Client: What surface does this nanobody cover on its target, a DUF7304 domain-containing protein?

The target sequence: MSFSFYSKPQRLIKKSHGGVTIGLGNYDGTDLAYLNVAGYRNDADVLLTADELTDLIDQLTIIRNAMRETR

The starting nanobody: QVQLQESGGGLVQAGGSLRLSCAASGNTSNIVSMGWYRQAPGKEREFVAGIRSSGYTDYADSVKGRFTISRDNAKNTVYLQMNSLKPEDTAVYYCAVRNPPASPDGYSIYYWGQGTQVTVSS

The predicted pose of the binder on its target:
């Protein structure tokens, strides 16, 4: 059984030469998140379990909270 | 599995135009991007143009402004409009489709067409 999207993945973040795309799909009866990060002519993607996705969200939240306002 | 059928290659004089087509069939629901690569004799295959399922497009610097990629979502078909062709554009052009990894520990999956020859004479 291979991973397949439940619905078309969504480009969450758009950059001039890439961005971030997210999705949700099924692998052998298990839900997995899809994450693609694209840069200039190259990209990488990964499938994440729910626990891995939670860990990522937690760390991103810590980073966002640490970001200072610009003037 | 995804099957790709390319068409539109040929012989053209410098300054001319060609339009390549690539139709995807089979299990197309997982396609995350479609695109074109090319390979001239003695050279490595190089990226030419790509279009993501979101509509985002990207081009190699050498073709930007001359080539345009587009997609007909209803037909799962991608097109490459090649204008102002140069002898340096002579190559076999390959359609490519990218799927997500098949499993959590896998790599992204590419499917390739058989290629279509483009020859630009001076």
């Amino acid at each position: 059984m291979s991973f397949s999207f439940y619905s078309k993945p969504q480009r969450l973040i758009k950059k001039s030469h890439g961005g971030v795309t997210i999705g949700l799909g099924n692998y052998d009866g298990t839900d997995l998140a899809y994450l693609n990060v694209a840069g200039y002519r190259n990209d990488a993607d990964v499938l994440l379990t729910a626990d891995e996705l939670t860990d990522l969200i937690d760390q991103l939240t810590i980073i966002r909270n640490a970001m200072r306002e610009t003037r | 599995q995804v099957q790709l059928q390319e068409s539109g290659g040929g012989l053209v004089q410098a300054g001319g135009s060609l339009r390549l087509s690539c139709a995807a069939s089979g299990n197309t629901s997982n396609i995350v991007s479609m695109g074109w690569y090319r390979q001239a004799p003695g050279k490595e295959r190089e990226f030419v143009a790509g279009i993501r399922s979101s509509g985002y497009t990207d081009y190699a610097d050498s073709v930007k402004g001359r080539f345009t990629i587009s997609r007909d979502n209803a037909k799962n078909t991608v097109y490459l409009q090649m204008n102002s062709l140069k002898p340096e554009d002579t190559a076999v052009y390959y359609c490519a489709v990218r799927n997500p990894p098949a499993s959590p520990d896998g790599y992204s999956i590419y499917y390739w067409g058989q290629g279509t020859q483009v020859t630009v004479s001076s």

Consultant: A face of strands and adjoining loops. Every structure and binding effect here is computed, not measured. Numbering is sequential along each chain, not by an antibody scheme. The binder's CDR1 and CDR3 meet the target's Phe3 and Phe5, and CDR3 also covers Tyr34 and the acidic Asp43 and Asp45. CDR2 lies near the target's Arg11, and the framework reaches its Tyr40 and Arg41.

Client: Would swapping the starting design for the S103L/S108H variant improve our hit?

Consultant: No, a large predicted setback. In CDR3, Ser103 rests on target Tyr27 and Ser108 hydrogen-bonds to target Asp45. The variant has no reliable pose, so crowding is only a guess.

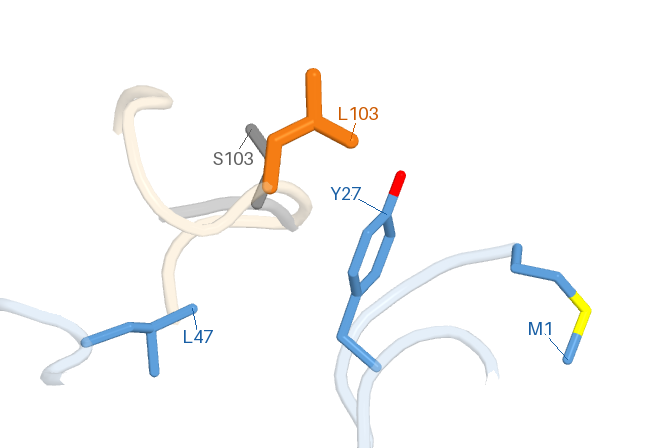
S103L by target Tyr27 and Leu47, with the old side chain gray, the new orange and target residues blue. The close-ups each come from a single predicted structure, whose polar contacts are dashed; the discussion ignores those that don't recur across predictions.

Client: Assume R52Y/Y56E is introduced in CDR2. Is binding predicted to drop?

Consultant: No, it's predicted to rise. Tyr52 replaces a salt bridge to target Asp43 with a hydrogen bond. Glu56 gives up tyrosine's contacts with target Ser16 and His17, stays against Arg11 and pairs with Lys14, plausibly suiting that basic patch. This becomes the incumbent.

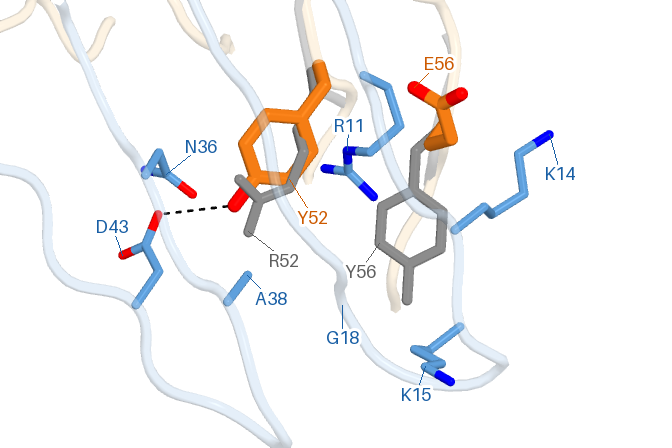
R52Y/Y56E with target Arg11, Lys14 and Asp43.

Client: Does E56Y/P100Y weaken or strengthen binding?

Consultant: It weakens predicted binding greatly, leaving no dependable pose. The mutations remove the bridge to target Lys14 and a CDR3 proline nestled among target Phe3, Phe5 and Tyr34, where tyrosine may be too large.

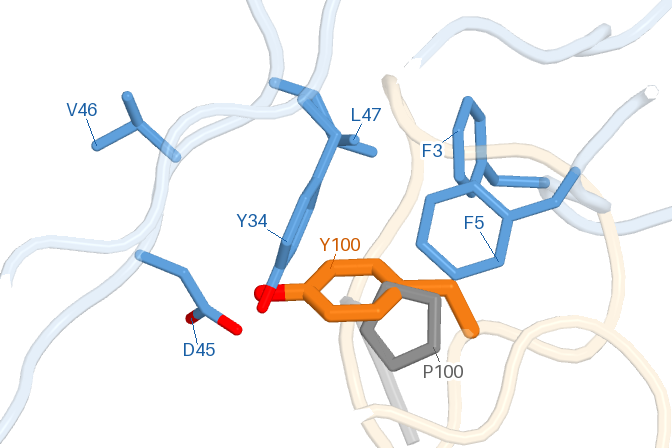
P100Y laid onto the incumbent's pose, by target Phe3, Phe5 and Tyr34.

Client: Weaker or stronger: the binder with N30Q/S53I?

Consultant: Weaker, as modelled. In CDR1, Asn30 hydrogen-bonds to the backbone of target Phe3 and Phe5; the longer glutamine keeps only the Phe5 bond. Ile53 adds contact with target Pro9, but binder Tyr52 loses its bond to target Asp43.

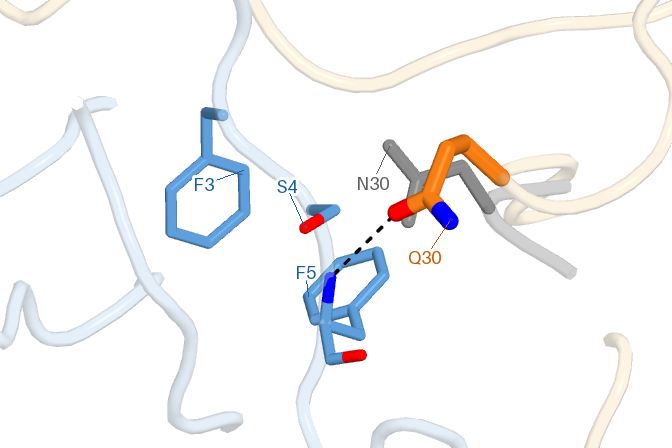
N30Q beside target Phe3, Ser4 and Phe5.

Client: Does A102K/S108W reduce affinity?

Consultant: Yes, predicted affinity falls sharply, and the pose becomes uncertain. Ala102 in CDR3 makes a backbone-to-backbone bond with target Phe3, while Ser108 bonds to target Asp45. Either bulky replacement might dislodge the loop.

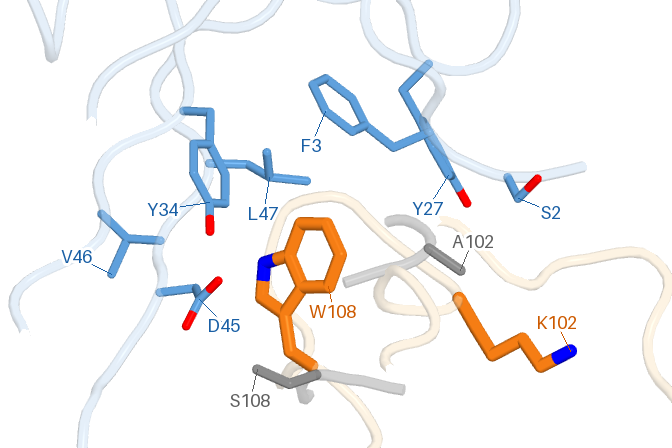
A102K/S108W near target Phe3 and Asp45.

Client: Characterise the effect of E56Y/A102R on binding.

Consultant: Unfavourable: predicted binding suffers, with no trustworthy pose. Tyrosine cannot keep the salt bridge to target Lys14, and arginine may fit poorly beside target Phe3.

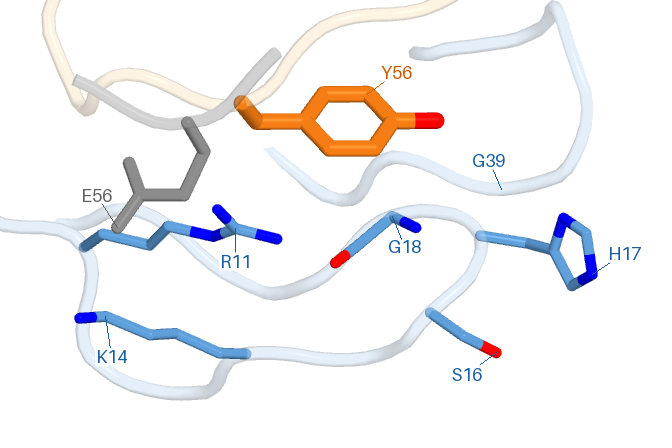
E56Y near target Arg11 and Lys14.

Client: Would swapping the incumbent for E56Y/A102S improve our hit?

Consultant: No, a predicted setback. Unlike arginine, the small Ser102 preserves the pose and the backbone bond to target Phe3. However, Tyr56 lies against target Arg11 and Gly18 without the Lys14 bridge, and binder Tyr52 loses its bond to target Asp43.

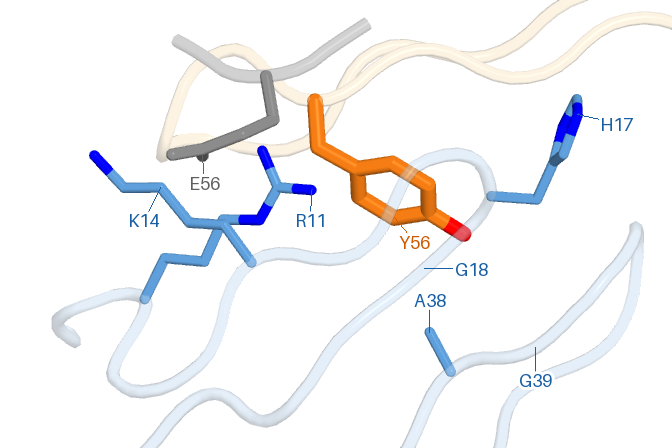
E56Y by target Arg11, Lys14 and Gly18.

Client: Assume Y52F/R98Q is introduced. Is binding predicted to drop?

Consultant: No, it's predicted to stay level. Phe52, lacking a hydroxyl, leaves target Asp43 for Arg11. In CDR3, Gln98 trades salt bridges with target Asp43 and Asp45 for a hydrogen bond to Asp43. Binder Tyr110 also bonds to that aspartate, perhaps compensating. The incumbent stays.

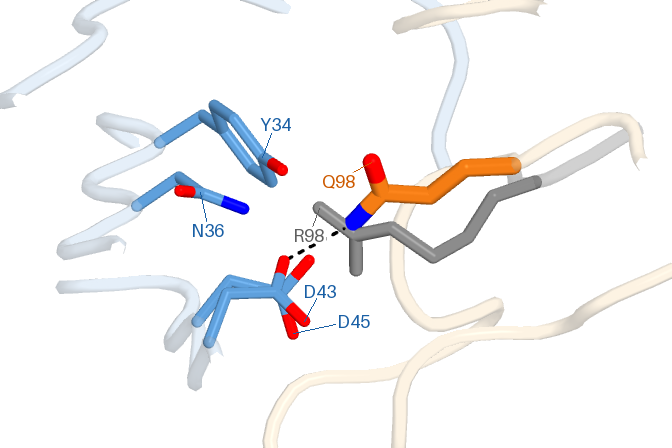
R98Q facing target Asp43 and Asp45.

Client: Does N99Q/P104L in CDR3 weaken or strengthen binding?

Consultant: Neither; the prediction is steady. Position 99 only grazes target Asp45 either way. Leu104 keeps target Leu32 and exchanges Tyr27 for Leu47 and Thr49, apparently an even trade, while binder Tyr52 shifts from target Asp43 to Arg11. Neither mutation is kept.

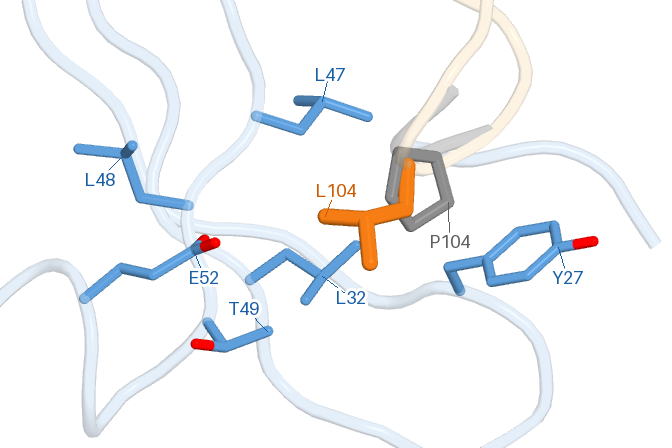
P104L among target Tyr27, Leu32, Leu47 and Thr49.

Client: Weaker or stronger: the binder with S54Q/E56R?

Consultant: Weaker, by prediction. Gln54 makes fuller contact with target Arg11 than serine does, but Arg56 forfeits the bridge to target Lys14 and puts positive charge beside Arg11. Repulsion is a likely cost.

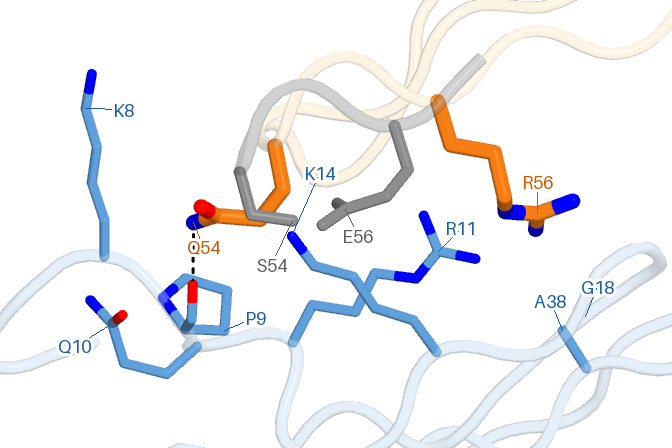
S54Q/E56R around target Arg11 and Lys14.

Client: Does S53A/P100L reduce affinity?

Consultant: Yes, computed affinity drops steeply, with no reliable pose. Ser53 lies against target Lys8, and Pro100 in the target's aromatic cluster. Leucine is hydrophobic too, so proline's shape or rigidity may be what matters.

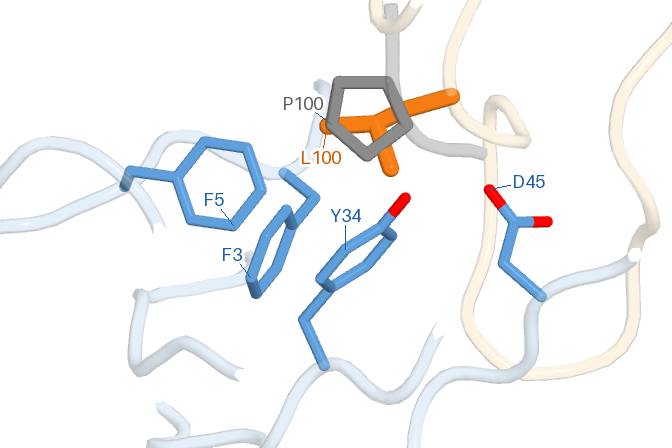
P100L by target Phe3, Phe5 and Tyr34.

Client: Characterise the effect of S54W/S108N.

Consultant: Favourable: predicted binding improves. Where serine only brushes target Arg11, Trp54 spreads across Pro9, Thr21 and Asn36, probably burying more surface. Asn108 keeps the hydrogen bond to target Asp45. Binder Glu56 moves its salt bridge from target Lys14 to Arg11 and bonds to the Gly18 backbone. Both mutations enter the incumbent.

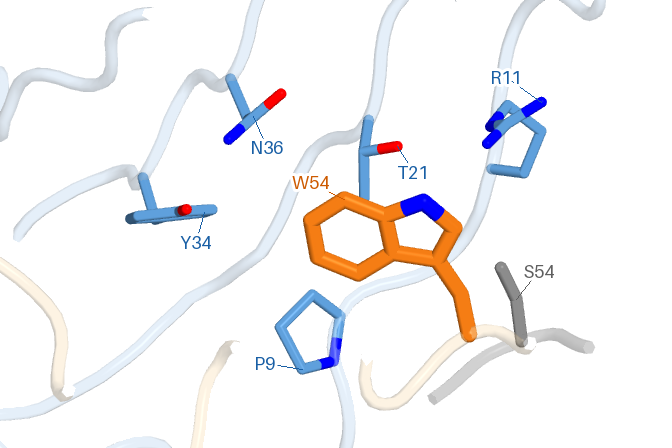
S54W over target Pro9, Thr21 and Asn36.

Client: Would swapping the incumbent for Y52V/P101A improve our hit?

Consultant: No, a major predicted setback, without a dependable pose. Tyr52 bonds to and rests on target Asp43, and Pro101 lies against target Asp45 and Leu47. The smaller replacements may leave gaps or loosen CDR3.

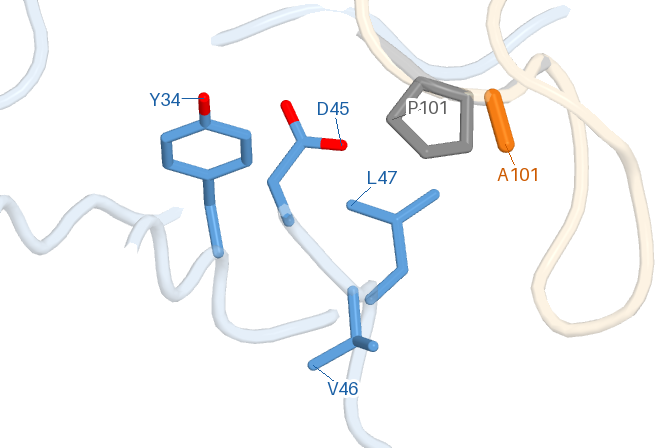
P101A beside target Asp45 and Leu47.

Client: Assume E56L/D58S is introduced. Is binding predicted to drop?

Consultant: No, it's predicted to rise. Leu56 gives up glutamate's polar bonds but packs against target Arg11 and Gly18, so charge seems dispensable there. Asp58 contacts target Arg41, whereas Ser58 just skims Tyr40. Binder Trp54 gains target Tyr34, though the contacts don't fully explain the improvement. This is the new incumbent.

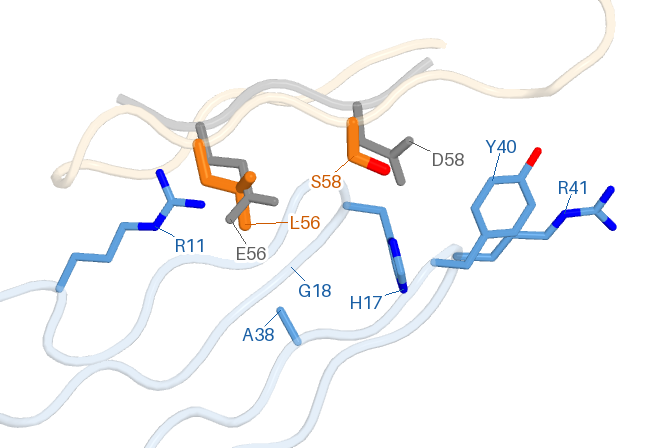
E56L/D58S with target Arg11, Gly18, Tyr40 and Arg41.

Client: Does Y52F/P100N weaken or strengthen binding?

Consultant: It weakens modelled binding severely, and the pose is uncertain. Phe52 cannot hydrogen-bond to target Asp43, but an earlier variant tolerates it. Suspicion therefore falls more on replacing proline with polar asparagine among the target's aromatic rings.

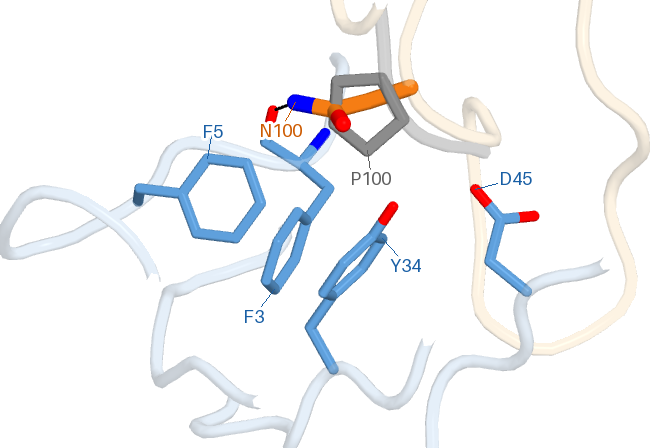
P100N near target Phe3, Phe5 and Tyr34.

Client: Weaker or stronger: the binder with S53T/I109P?

Consultant: Neither, as predicted. Thr53 adds a glancing contact with target Lys8 to one with Pro9, and Pro109 in CDR3 loses a faint touch on target Ser2. Both positions look peripheral, and the incumbent stands.

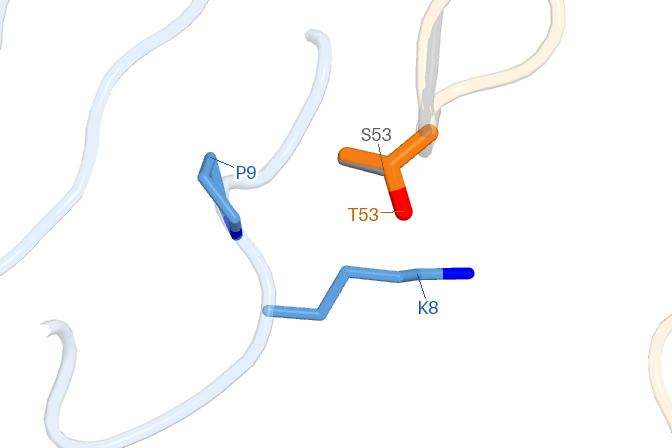
S53T by target Lys8 and Pro9.

Client: Does S29N/S53T reduce affinity?

Consultant: No, predicted affinity seems steady. In CDR1, Ser29 has no lasting target contact and Asn29 merely brushes target Phe5. Thr53 again skims target Lys8 and Pro9. Neither is carried forward.

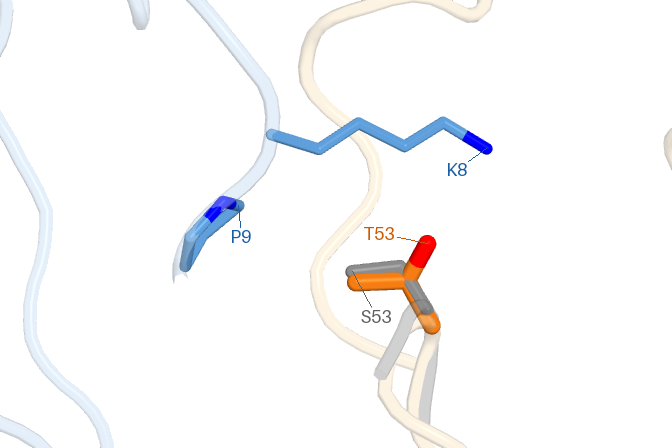
S53T alongside target Lys8 and Pro9.

Client: Characterise the effect of N30Q/R98I.

Consultant: Very unfavourable: computed binding suffers badly. Gln30 again misses the backbone bond to target Phe3. Ile98 loses the salt bridge to target Asp43 and, unlike glutamine there, offers no hydrogen bond instead. Binder Val32 also slips off target Tyr34.

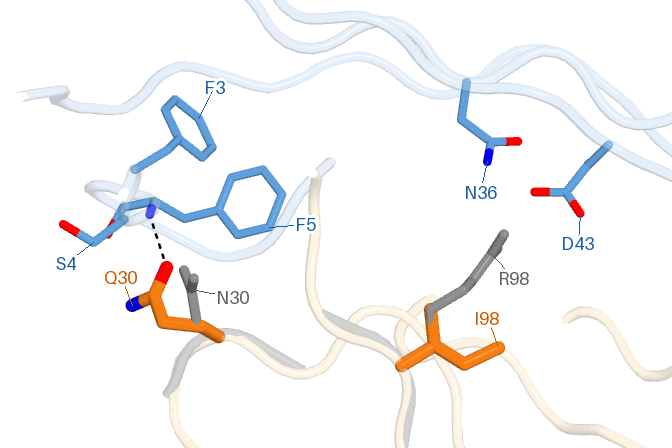
N30Q/R98I with target Phe3, Phe5 and Asp43.

Client: Would swapping the incumbent for N30S/W54S improve our hit?

Consultant: No, a large predicted setback, with no reliable pose. Ser30 may be too short for asparagine's two bonds to the target backbone. Ser54 cannot match tryptophan's broad coverage, which by now includes target Arg11 and a hydrogen bond to Thr21.

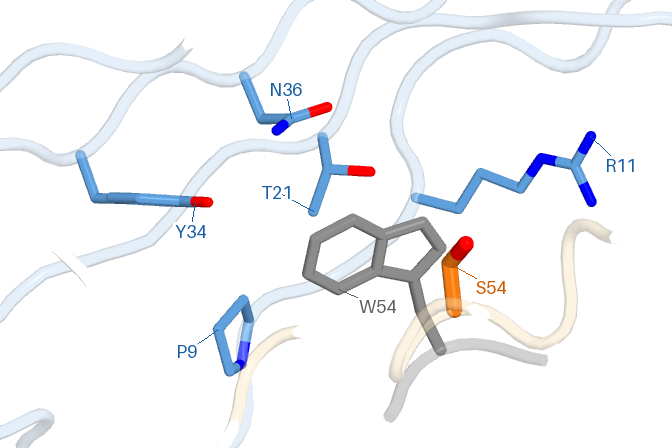
W54S by target Pro9, Arg11, Thr21 and Tyr34.

Client: Which design comes out best overall?

Consultant: The one carrying R52Y/S54W/Y56L/D58S/S108N relative to the start. It is predicted to bind far better, with a confidently modelled interface.

Its sequence: QVQLQESGGGLVQAGGSLRLSCAASGNTSNIVSMGWYRQAPGKEREFVAGIYSWGLTSYADSVKGRFTISRDNAKNTVYLQMNSLKPEDTAVYYCAVRNPPASPDGYNIYYWGQGTQVTVSS

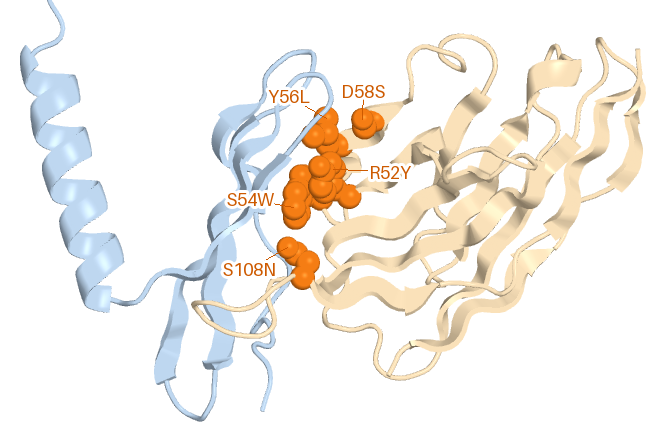
The final complex, target pale blue and binder pale orange, with side chains changed from the start as orange spheres.

Client: So what does this target want from a binder?

Consultant: Mutations come in pairs here, so individual credit is inferred. The predictions favour Asn30 bonding to the target's Phe3 and Phe5 backbone, and a compact CDR3: Pro100 in the aromatic cluster, Pro101 on target Leu47 and a small residue at 102. The target's aspartates suit hydrogen-bond donors, here Tyr52, Arg98 and Asn108. CDR2 does best with a broad tryptophan at 54 and leucine at 56, paired with Ser58. Framework Asp61 holds target Tyr40 and Arg41, though it is never varied.

The predictions argue against replacing Asn30 or Pro100, bulk at 102 or 108, a nonpolar residue at 98, and positive charge at 56 beside target Arg11.